Nanobody substitutions against Antitoxin

Our target is a protein called Antitoxin.

Target sequence: MSKSFIVIIRRAWCNEGGHGIEYSSDLIHYETRNGAISHGFRAVDSDDFNVGVIEGGKLISFDWMDKPVGESEDTLAQIAELIGLEDAA

Starting nanobody, numbered sequentially along its chain: QVQLVESGGALVQPGGSLRLSCAASGFNVKLAIKRWYRQAPGKEREWVAGMLPGGGEASYEDSVKGRFTISRDDARNTVYLQMNSLKPEDTAVYYCNVYEGGSYWGQGTQVTVSS

This is the structural model for those sequences.
Amino acid sequence: MSKSFIVIIRRAWCNEGGHGIEYSSDLIHYETRNGAISHGFRAVDSDDFNVGVIEGGKLISFDWMDKPVGESEDTLAQIAELIGLEDAA
Amino acid sequence: QVQLVESGGALVQPGGSLRLSCAASGFNVKLAIKRWYRQAPGKEREWVAGMLPGGGEASYEDSVKGRFTISRDDARNTVYLQMNSLKPEDTAVYYCNVYEGGSYWGQGTQVTVSS
Repeated sequence: MSKSFIVIIRRAWCNEGGHGIEYSSDLIHYETRNGAISHGFRAVDSDDFNVGVIEGGKLISFDWMDKPVGESEDTLAQIAELIGLEDAA
Repeated sequence: QVQLVESGGALVQPGGSLRLSCAASGFNVKLAIKRWYRQAPGKEREWVAGMLPGGGEASYEDSVKGRFTISRDDARNTVYLQMNSLKPEDTAVYYCNVYEGGSYWGQGTQVTVSS
């Protein structure tokens, strides 16, 4: 299966009800990592973002640091659900 | 306390070159998303160049590709924008922005390209 790349926005929030990290994406798939990076800089003004790698309809990595990102399958599945990533089926 | 100090803006002739600096304190530039923005008179601020944390992958606005280069010096904790083949339309106040646990801005430095 070919890979695709999406921009994932990670935003910290804090209000009277609590605090946390929200994840969102416009779910525009790019054929290259550089395409997604370029979109992230154009779309995300002065805020955090990362690149998610999609294979077989699943988020398989969430990686932009100078070290391998070892996210668990459960964490990646939770992020995928929060951003609204649909199953390939 | 996070502090960003830009420098290097000047008046130059078309075709000239400048290097802008953004010296950072209170955080590690290598770990930040690093960006340059510019705002020309009467226009909205626009993104110019960006560099991801760690590996330093860079991206550029179409009108500056091949002319501008974003870089960093980890030892000096500084971000640079090398600007070559400058045009009058590059005239603007240039702002350094970094994101690392929060968004931080410099004060801006004026670049004027005119004969």

Every structure here is computed, and every verdict on binding rests on a predicted interface score rather than a measurement.

We begin by changing the binder's lysine 34 to leucine, glutamate 100 to tyrosine and glycine 101 to threonine. Lys34, in CDR1, grazes the target's Phe41, and the two CDR3 residues make no lasting contact. The mutant is superior by the score and becomes the incumbent. Tyr100 now rests against the target's Met65, and the binder's Ile33 reaches the target's Phe49. Added nonpolar contact may help, though no single substitution can take the credit.

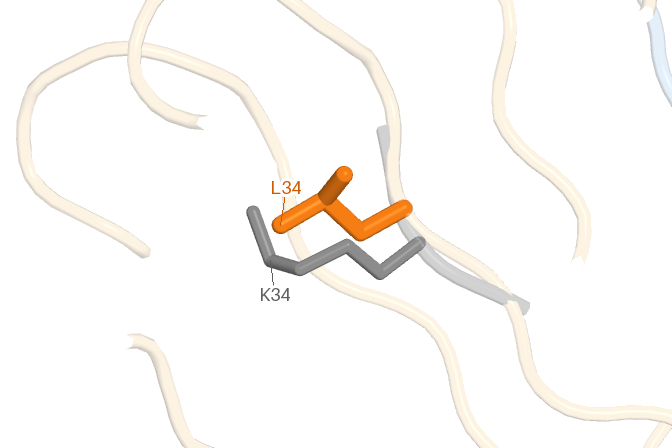
Lysine 34 to leucine, with the old side chain gray and the new one orange; target residues, blue in these close-ups, are too distant to appear. Only one of the repeated predictions is pictured each time, with dashes for its possible hydrogen bonds; the description keeps to bonds found in a majority of the models.

Next come lysine 30 to arginine, isoleucine 33 to histidine and arginine 35 to isoleucine, all in CDR1. On the target, Lys30 brushes Asp66, Ile33 meets Phe41, Asp48 and Phe49, and Arg35 hydrogen-bonds to the backbone of Val44 and Asp47. The calculation strongly disfavors this mutant and cannot place it reliably. One likely cost is that isoleucine's side chain cannot make arginine's hydrogen bonds.

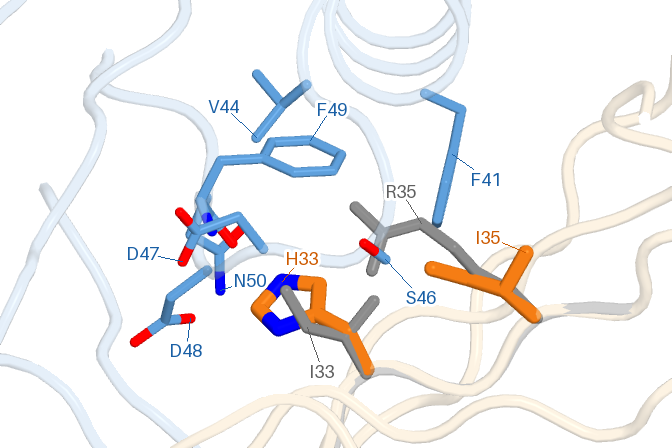
Arginine 35 to isoleucine and isoleucine 33 to histidine, overlaid on the incumbent's pose near target Phe41, Val44 and Asp47.

Now take arginine 35 to serine, proline 53 to phenylalanine and glycine 54 to arginine. Arg35 holds the target's loop backbone, while the two CDR2 residues lie by the target's Met65. Predicted binding is far weaker, with no dependable pose. Serine is probably too short to bridge the gap that arginine spans.

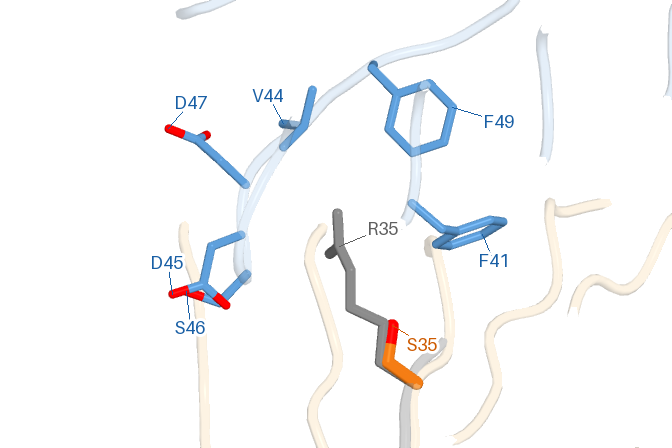
Arginine 35 to serine, overlaid on the incumbent's pose near target Phe41, Val44 and Asp47.

We turn to isoleucine 33 to leucine, glycine 54 to isoleucine and tyrosine 99 to glycine. Ile33 sits against the target's two phenylalanines, Gly54 skims its Met65 and Asp66, and Tyr99 leans on its Asp47 and Asp48. This mutant is predicted to bind more tightly and takes over as the incumbent. Leu33 keeps the same partners, while Ile54 and Gly99 touch little. Elsewhere, Arg35 gains the target's Phe49, Ser59 hydrogen-bonds to its Arg42, and Thr101 settles against its Ala12. Removing the tyrosine ring may let the binder seat more closely.

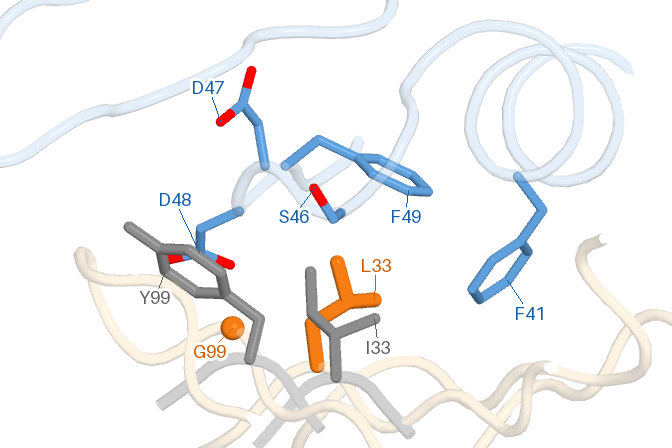
Isoleucine 33 to leucine and tyrosine 99 to glycine, with target Phe41, Asp47, Asp48 and Phe49.

Consider leucine 33 to threonine, glycine 50 to isoleucine and glutamate 57 to alanine. Leu33 covers the target's phenylalanines, Gly50 lies just by its Phe41, and Glu57 forms a salt bridge with its Arg33. The result is far inferior by the score, and its pose is uncertain. Less nonpolar surface, crowding near Phe41 and a missing charge pair could each contribute.

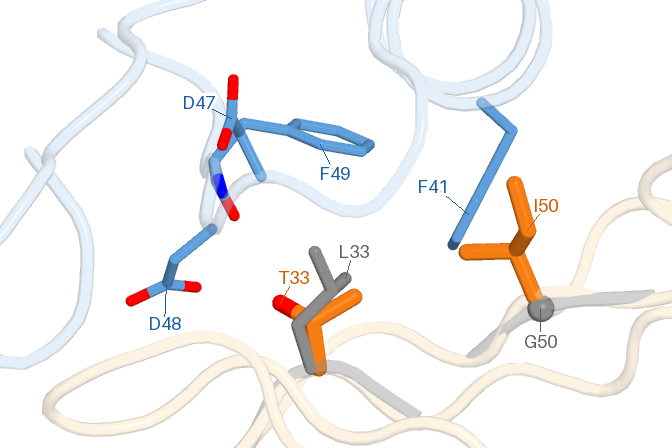
Leucine 33 to threonine and glycine 50 to isoleucine, overlaid on the incumbent's pose near target Phe41 and Phe49.

The next mutant carries arginine 35 to tyrosine, glycine 50 to isoleucine and tyrosine 100 to alanine. Arg35 and Gly50 both border the target's Phe41, and Tyr100 now only grazes its Asp48. It is heavily disfavored by the calculation, and no reliable complex emerges. Two bulky replacements may leave Phe41 too little room.

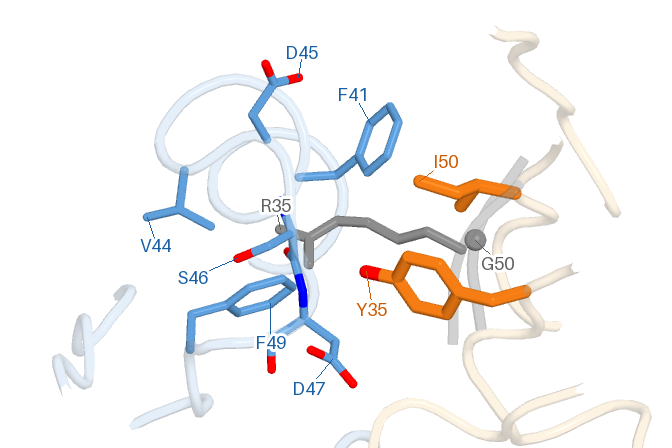
Arginine 35 to tyrosine and glycine 50 to isoleucine, with target Phe41, Val44 and Asp47.

What about arginine 35 to leucine, leucine 52 to isoleucine and glycine 99 to tyrosine? Arg35 grips the target's loop, Leu52 contacts its Ile37, Phe41 and Phe49, and Gly99 brushes its Asp48. The mutant is predicted to bind much more weakly, without a settled pose. Tyr99 was compatible with docking earlier, so suspicion falls more on the lost arginine or the altered branching at 52.

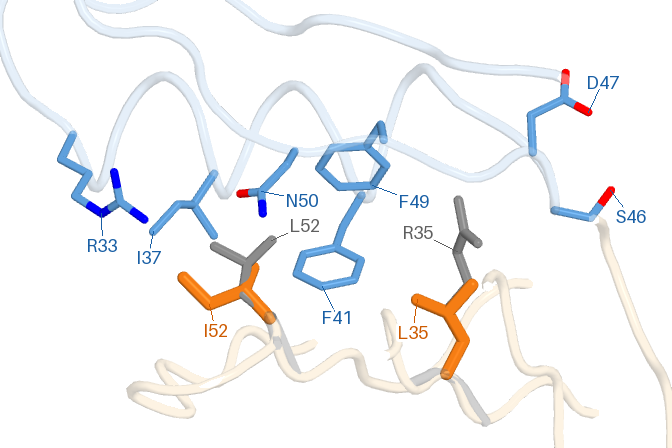
Arginine 35 to leucine and leucine 52 to isoleucine, overlaid on the incumbent's pose near target Ile37, Phe41 and Phe49.

Then we have asparagine 28 to threonine, leucine 33 to lysine and glycine 99 to tyrosine. Asn28 has no regular partner, Leu33 meets the target's phenylalanines, and Gly99 is near its Asp48. By the score this is greatly inferior, with no trustworthy placement. Burying lysine's charge against aromatic rings is probably costly, even with an aspartate nearby.

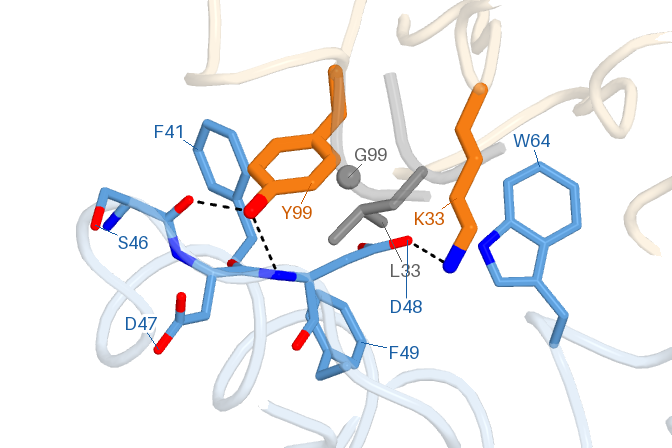
Leucine 33 to lysine and glycine 99 to tyrosine, with target Phe41, Asp48 and Phe49.

Another mutant combines lysine 30 to isoleucine, leucine 33 to lysine and tyrosine 100 to phenylalanine. Of the old residues, only Leu33 makes substantial contact, with the target's Phe41, Asp48 and Phe49. Predicted binding again weakens sharply, and the pose is unresolved. Lys33 is the shared substitution, which strengthens the case against it without isolating it.

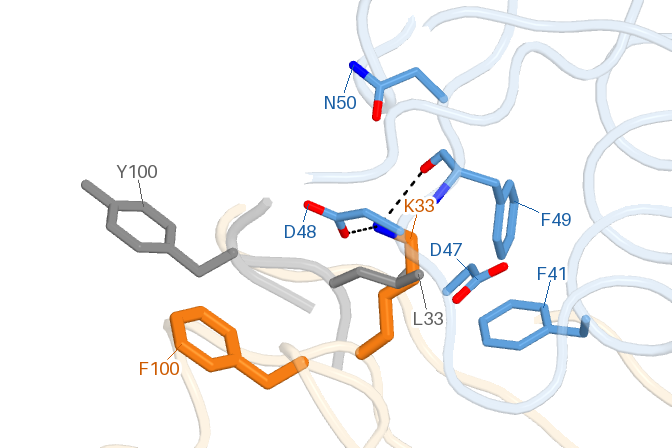
Leucine 33 to lysine and tyrosine 100 to phenylalanine, with target Phe41, Asp48 and Phe49.

Now we try leucine 33 to phenylalanine, leucine 52 to tryptophan and tyrosine 100 to leucine. The two leucines share the target's Phe41 and Phe49, while Tyr100 skims its Asp48. The calculation strongly disfavors the mutant. Both new rings reach the target's Trp64, and Trp52 hydrogen-bonds to its Asp66. However, the binder's Arg35, Glu57 and Ser59 lose their links to the target's Phe49, Arg33 and Arg42, respectively. The larger rings may buy new contacts by shifting the fit.

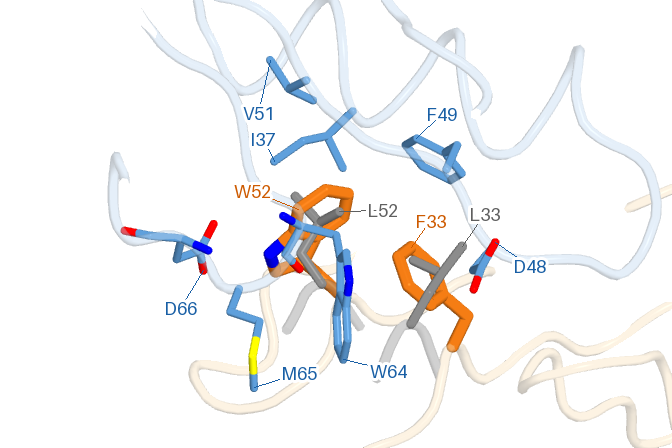
Leucine 52 to tryptophan and leucine 33 to phenylalanine, with target Ile37, Phe49, Trp64 and Asp66.

Here are leucine 34 to tyrosine, glutamate 57 to serine and glycine 99 to glutamate. Leu34 and Gly99 lightly touch the target's Phe41 and Asp48, respectively, and Glu57 pairs with its Arg33. This mutant is far inferior by the score and cannot be docked with confidence. Plausibly it suffers from both losing a salt bridge and bringing negative charge to an acidic loop.

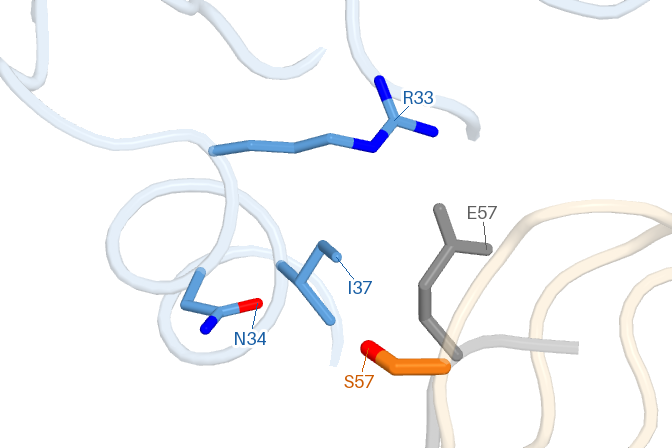
Glutamate 57 to serine, overlaid on the incumbent's pose near target Arg33, Asn34 and Ile37.

We move to leucine 33 to isoleucine, tyrosine 100 to histidine and threonine 101 to glycine. Leu33 lies on the target's phenylalanines, Tyr100 grazes its Asp48, and Thr101 nestles against its Ala12 and Ile21. Binding is predicted to be much weaker. Gly101 keeps a backbone hydrogen bond to Asp48 but gives up the nonpolar contacts. Ile33 retains its partners, yet Arg35 loses the target's Phe49. These modest changes may only partly explain so large a drop.

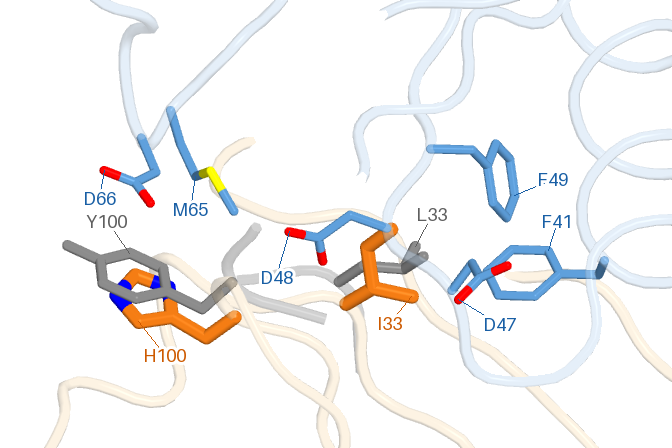
Leucine 33 to isoleucine and tyrosine 100 to histidine, with target Phe41, Asp48 and Phe49.

Take glycine 50 to proline, proline 53 to serine and tyrosine 100 to phenylalanine. The old residues only brush the target, at Phe41, Asn50 and Asp48, respectively. The mutant is strongly disfavored by the calculation, with no credible pose. Such light contacts do not explain that, though adding one proline and removing another could reshape CDR2.

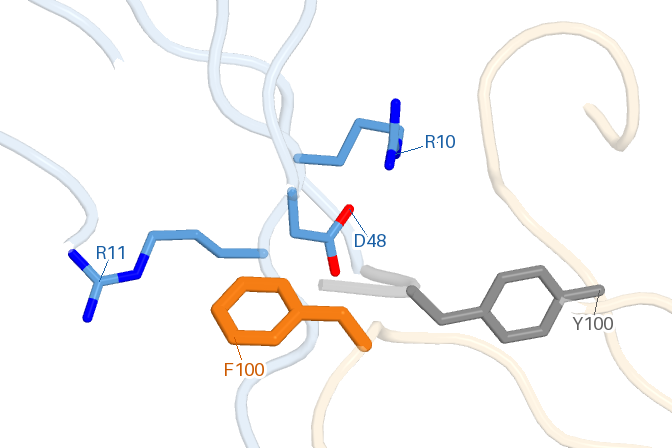
Tyrosine 100 to phenylalanine, with target Arg10, Arg11 and Asp48.

Next are leucine 33 to proline, leucine 52 to tryptophan and serine 103 to phenylalanine. Both leucines contact the target's phenylalanines, and Ser103 hydrogen-bonds to the backbone of its Ser46. The score marks this mutant as far inferior, and its placement is unreliable. Proline may distort CDR1, and phenylalanine lacks serine's bonding hydroxyl.

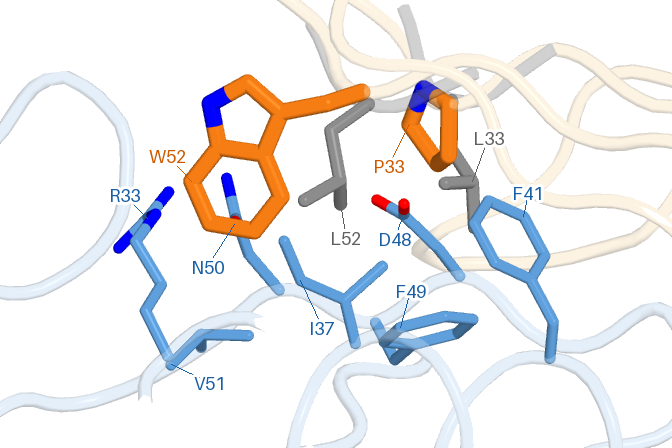
Leucine 52 to tryptophan and leucine 33 to proline, overlaid on the incumbent's pose near target Ile37, Phe41 and Phe49.

Now consider leucine 33 to phenylalanine, glycine 99 to proline and tyrosine 100 to phenylalanine. Leu33 touches the target's Phe41, Asp48 and Phe49, and the other two skim Asp48. The prediction is for much weaker binding. Phe33 adds the target's Trp64 and Pro99 meets its Ser46 and Asp47, but Arg35 loses the target's Phe49, and Ser59 loses its hold on Phe41 and Arg42. Extra bulk may again displace the binder.

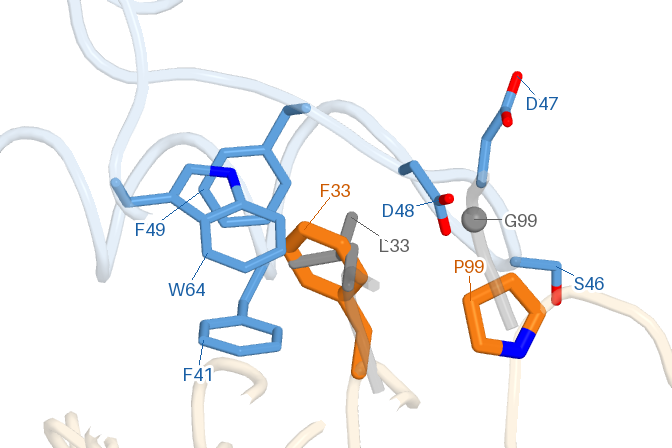
Leucine 33 to phenylalanine and glycine 99 to proline, with target Ser46, Asp47, Phe49 and Trp64.

We then change arginine 35 to tyrosine, proline 53 to asparagine and asparagine 97 to histidine. Arg35 bonds to the target's loop, while Pro53 and Asn97 graze its Asn50 and Ser46. The calculation disfavors this by a wide margin and finds no convincing pose. A rigid ring probably cannot reproduce arginine's backbone hydrogen bonds.

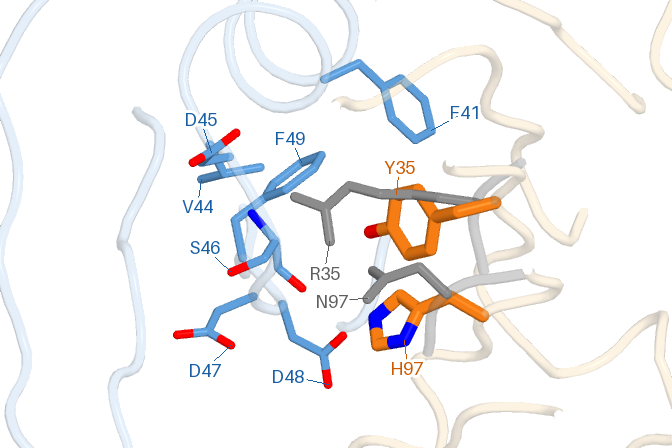
Arginine 35 to tyrosine and asparagine 97 to histidine, with target Val44, Ser46 and Asp47.

Now look at leucine 33 to isoleucine, glycine 99 to arginine and tyrosine 100 to aspartate. Leu33 rests on the target's phenylalanines, with Gly99 and Tyr100 beside its Asp48. This mutant is far inferior by the score. Arg99 hydrogen-bonds to the backbone of the target's Ser46, but the binder's Tyr37 loses its own bond there. The Arg35 contact with the target's Phe49 and the Ser59 bond to its Arg42 also go, and the binder's Lys65 approaches that like-charged arginine. The new bond seems to come at the expense of existing ones.

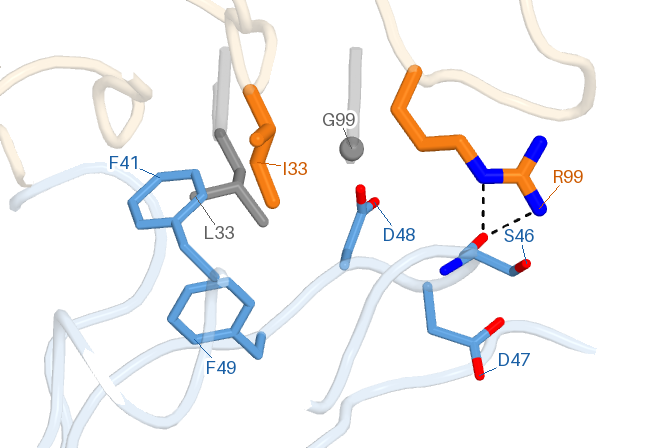
Leucine 33 to isoleucine and glycine 99 to arginine, with target Ser46, Asp47, Asp48 and Phe49.

The best design is therefore the fourth mutant, carrying Leu33, Leu34, Ile54, Gly99, Tyr100 and Thr101. It is far superior to the start by the score, and its predicted interface is moderately confident.

Final sequence: QVQLVESGGALVQPGGSLRLSCAASGFNVKLALLRWYRQAPGKEREWVAGMLPIGGEASYEDSVKGRFTISRDDARNTVYLQMNSLKPEDTAVYYCNVGYTGSYWGQGTQVTVSS

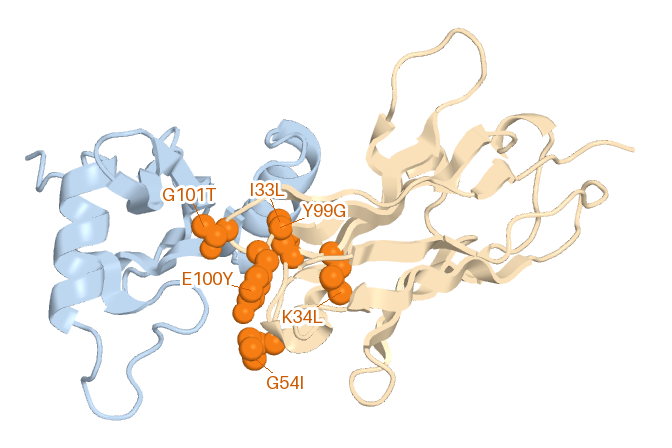
The final complex, with the target pale blue, the binder pale orange and side chains that differ from the start as orange spheres.

So what does this target want? Substitutions came in threes, so each lesson is an inference. The predictions favor medium-sized nonpolar side chains, leucines at binder positions 33 and 52, over the target's Phe41 and Phe49. They favor arginine at 35 to hold the backbone of the target's acidic loop, supported by the binder's Tyr37, Ser103 and Trp105. Along the target's helix, they favor acidic Glu57 and Asp62 opposite its Arg33 and Arg42, with the binder's Trp47, Ser59 and Tyr60 also meeting Arg42. In CDR3, they favor glycine at 99, tyrosine at 100 despite its slight contact, and threonine at 101 against the target's Ala12 and Ile21.

The calculation argues against replacing Arg35, putting polar residues or proline at 33, filling the space at Gly50, and installing large rings at 33 or 52 that add contacts while disturbing those already there.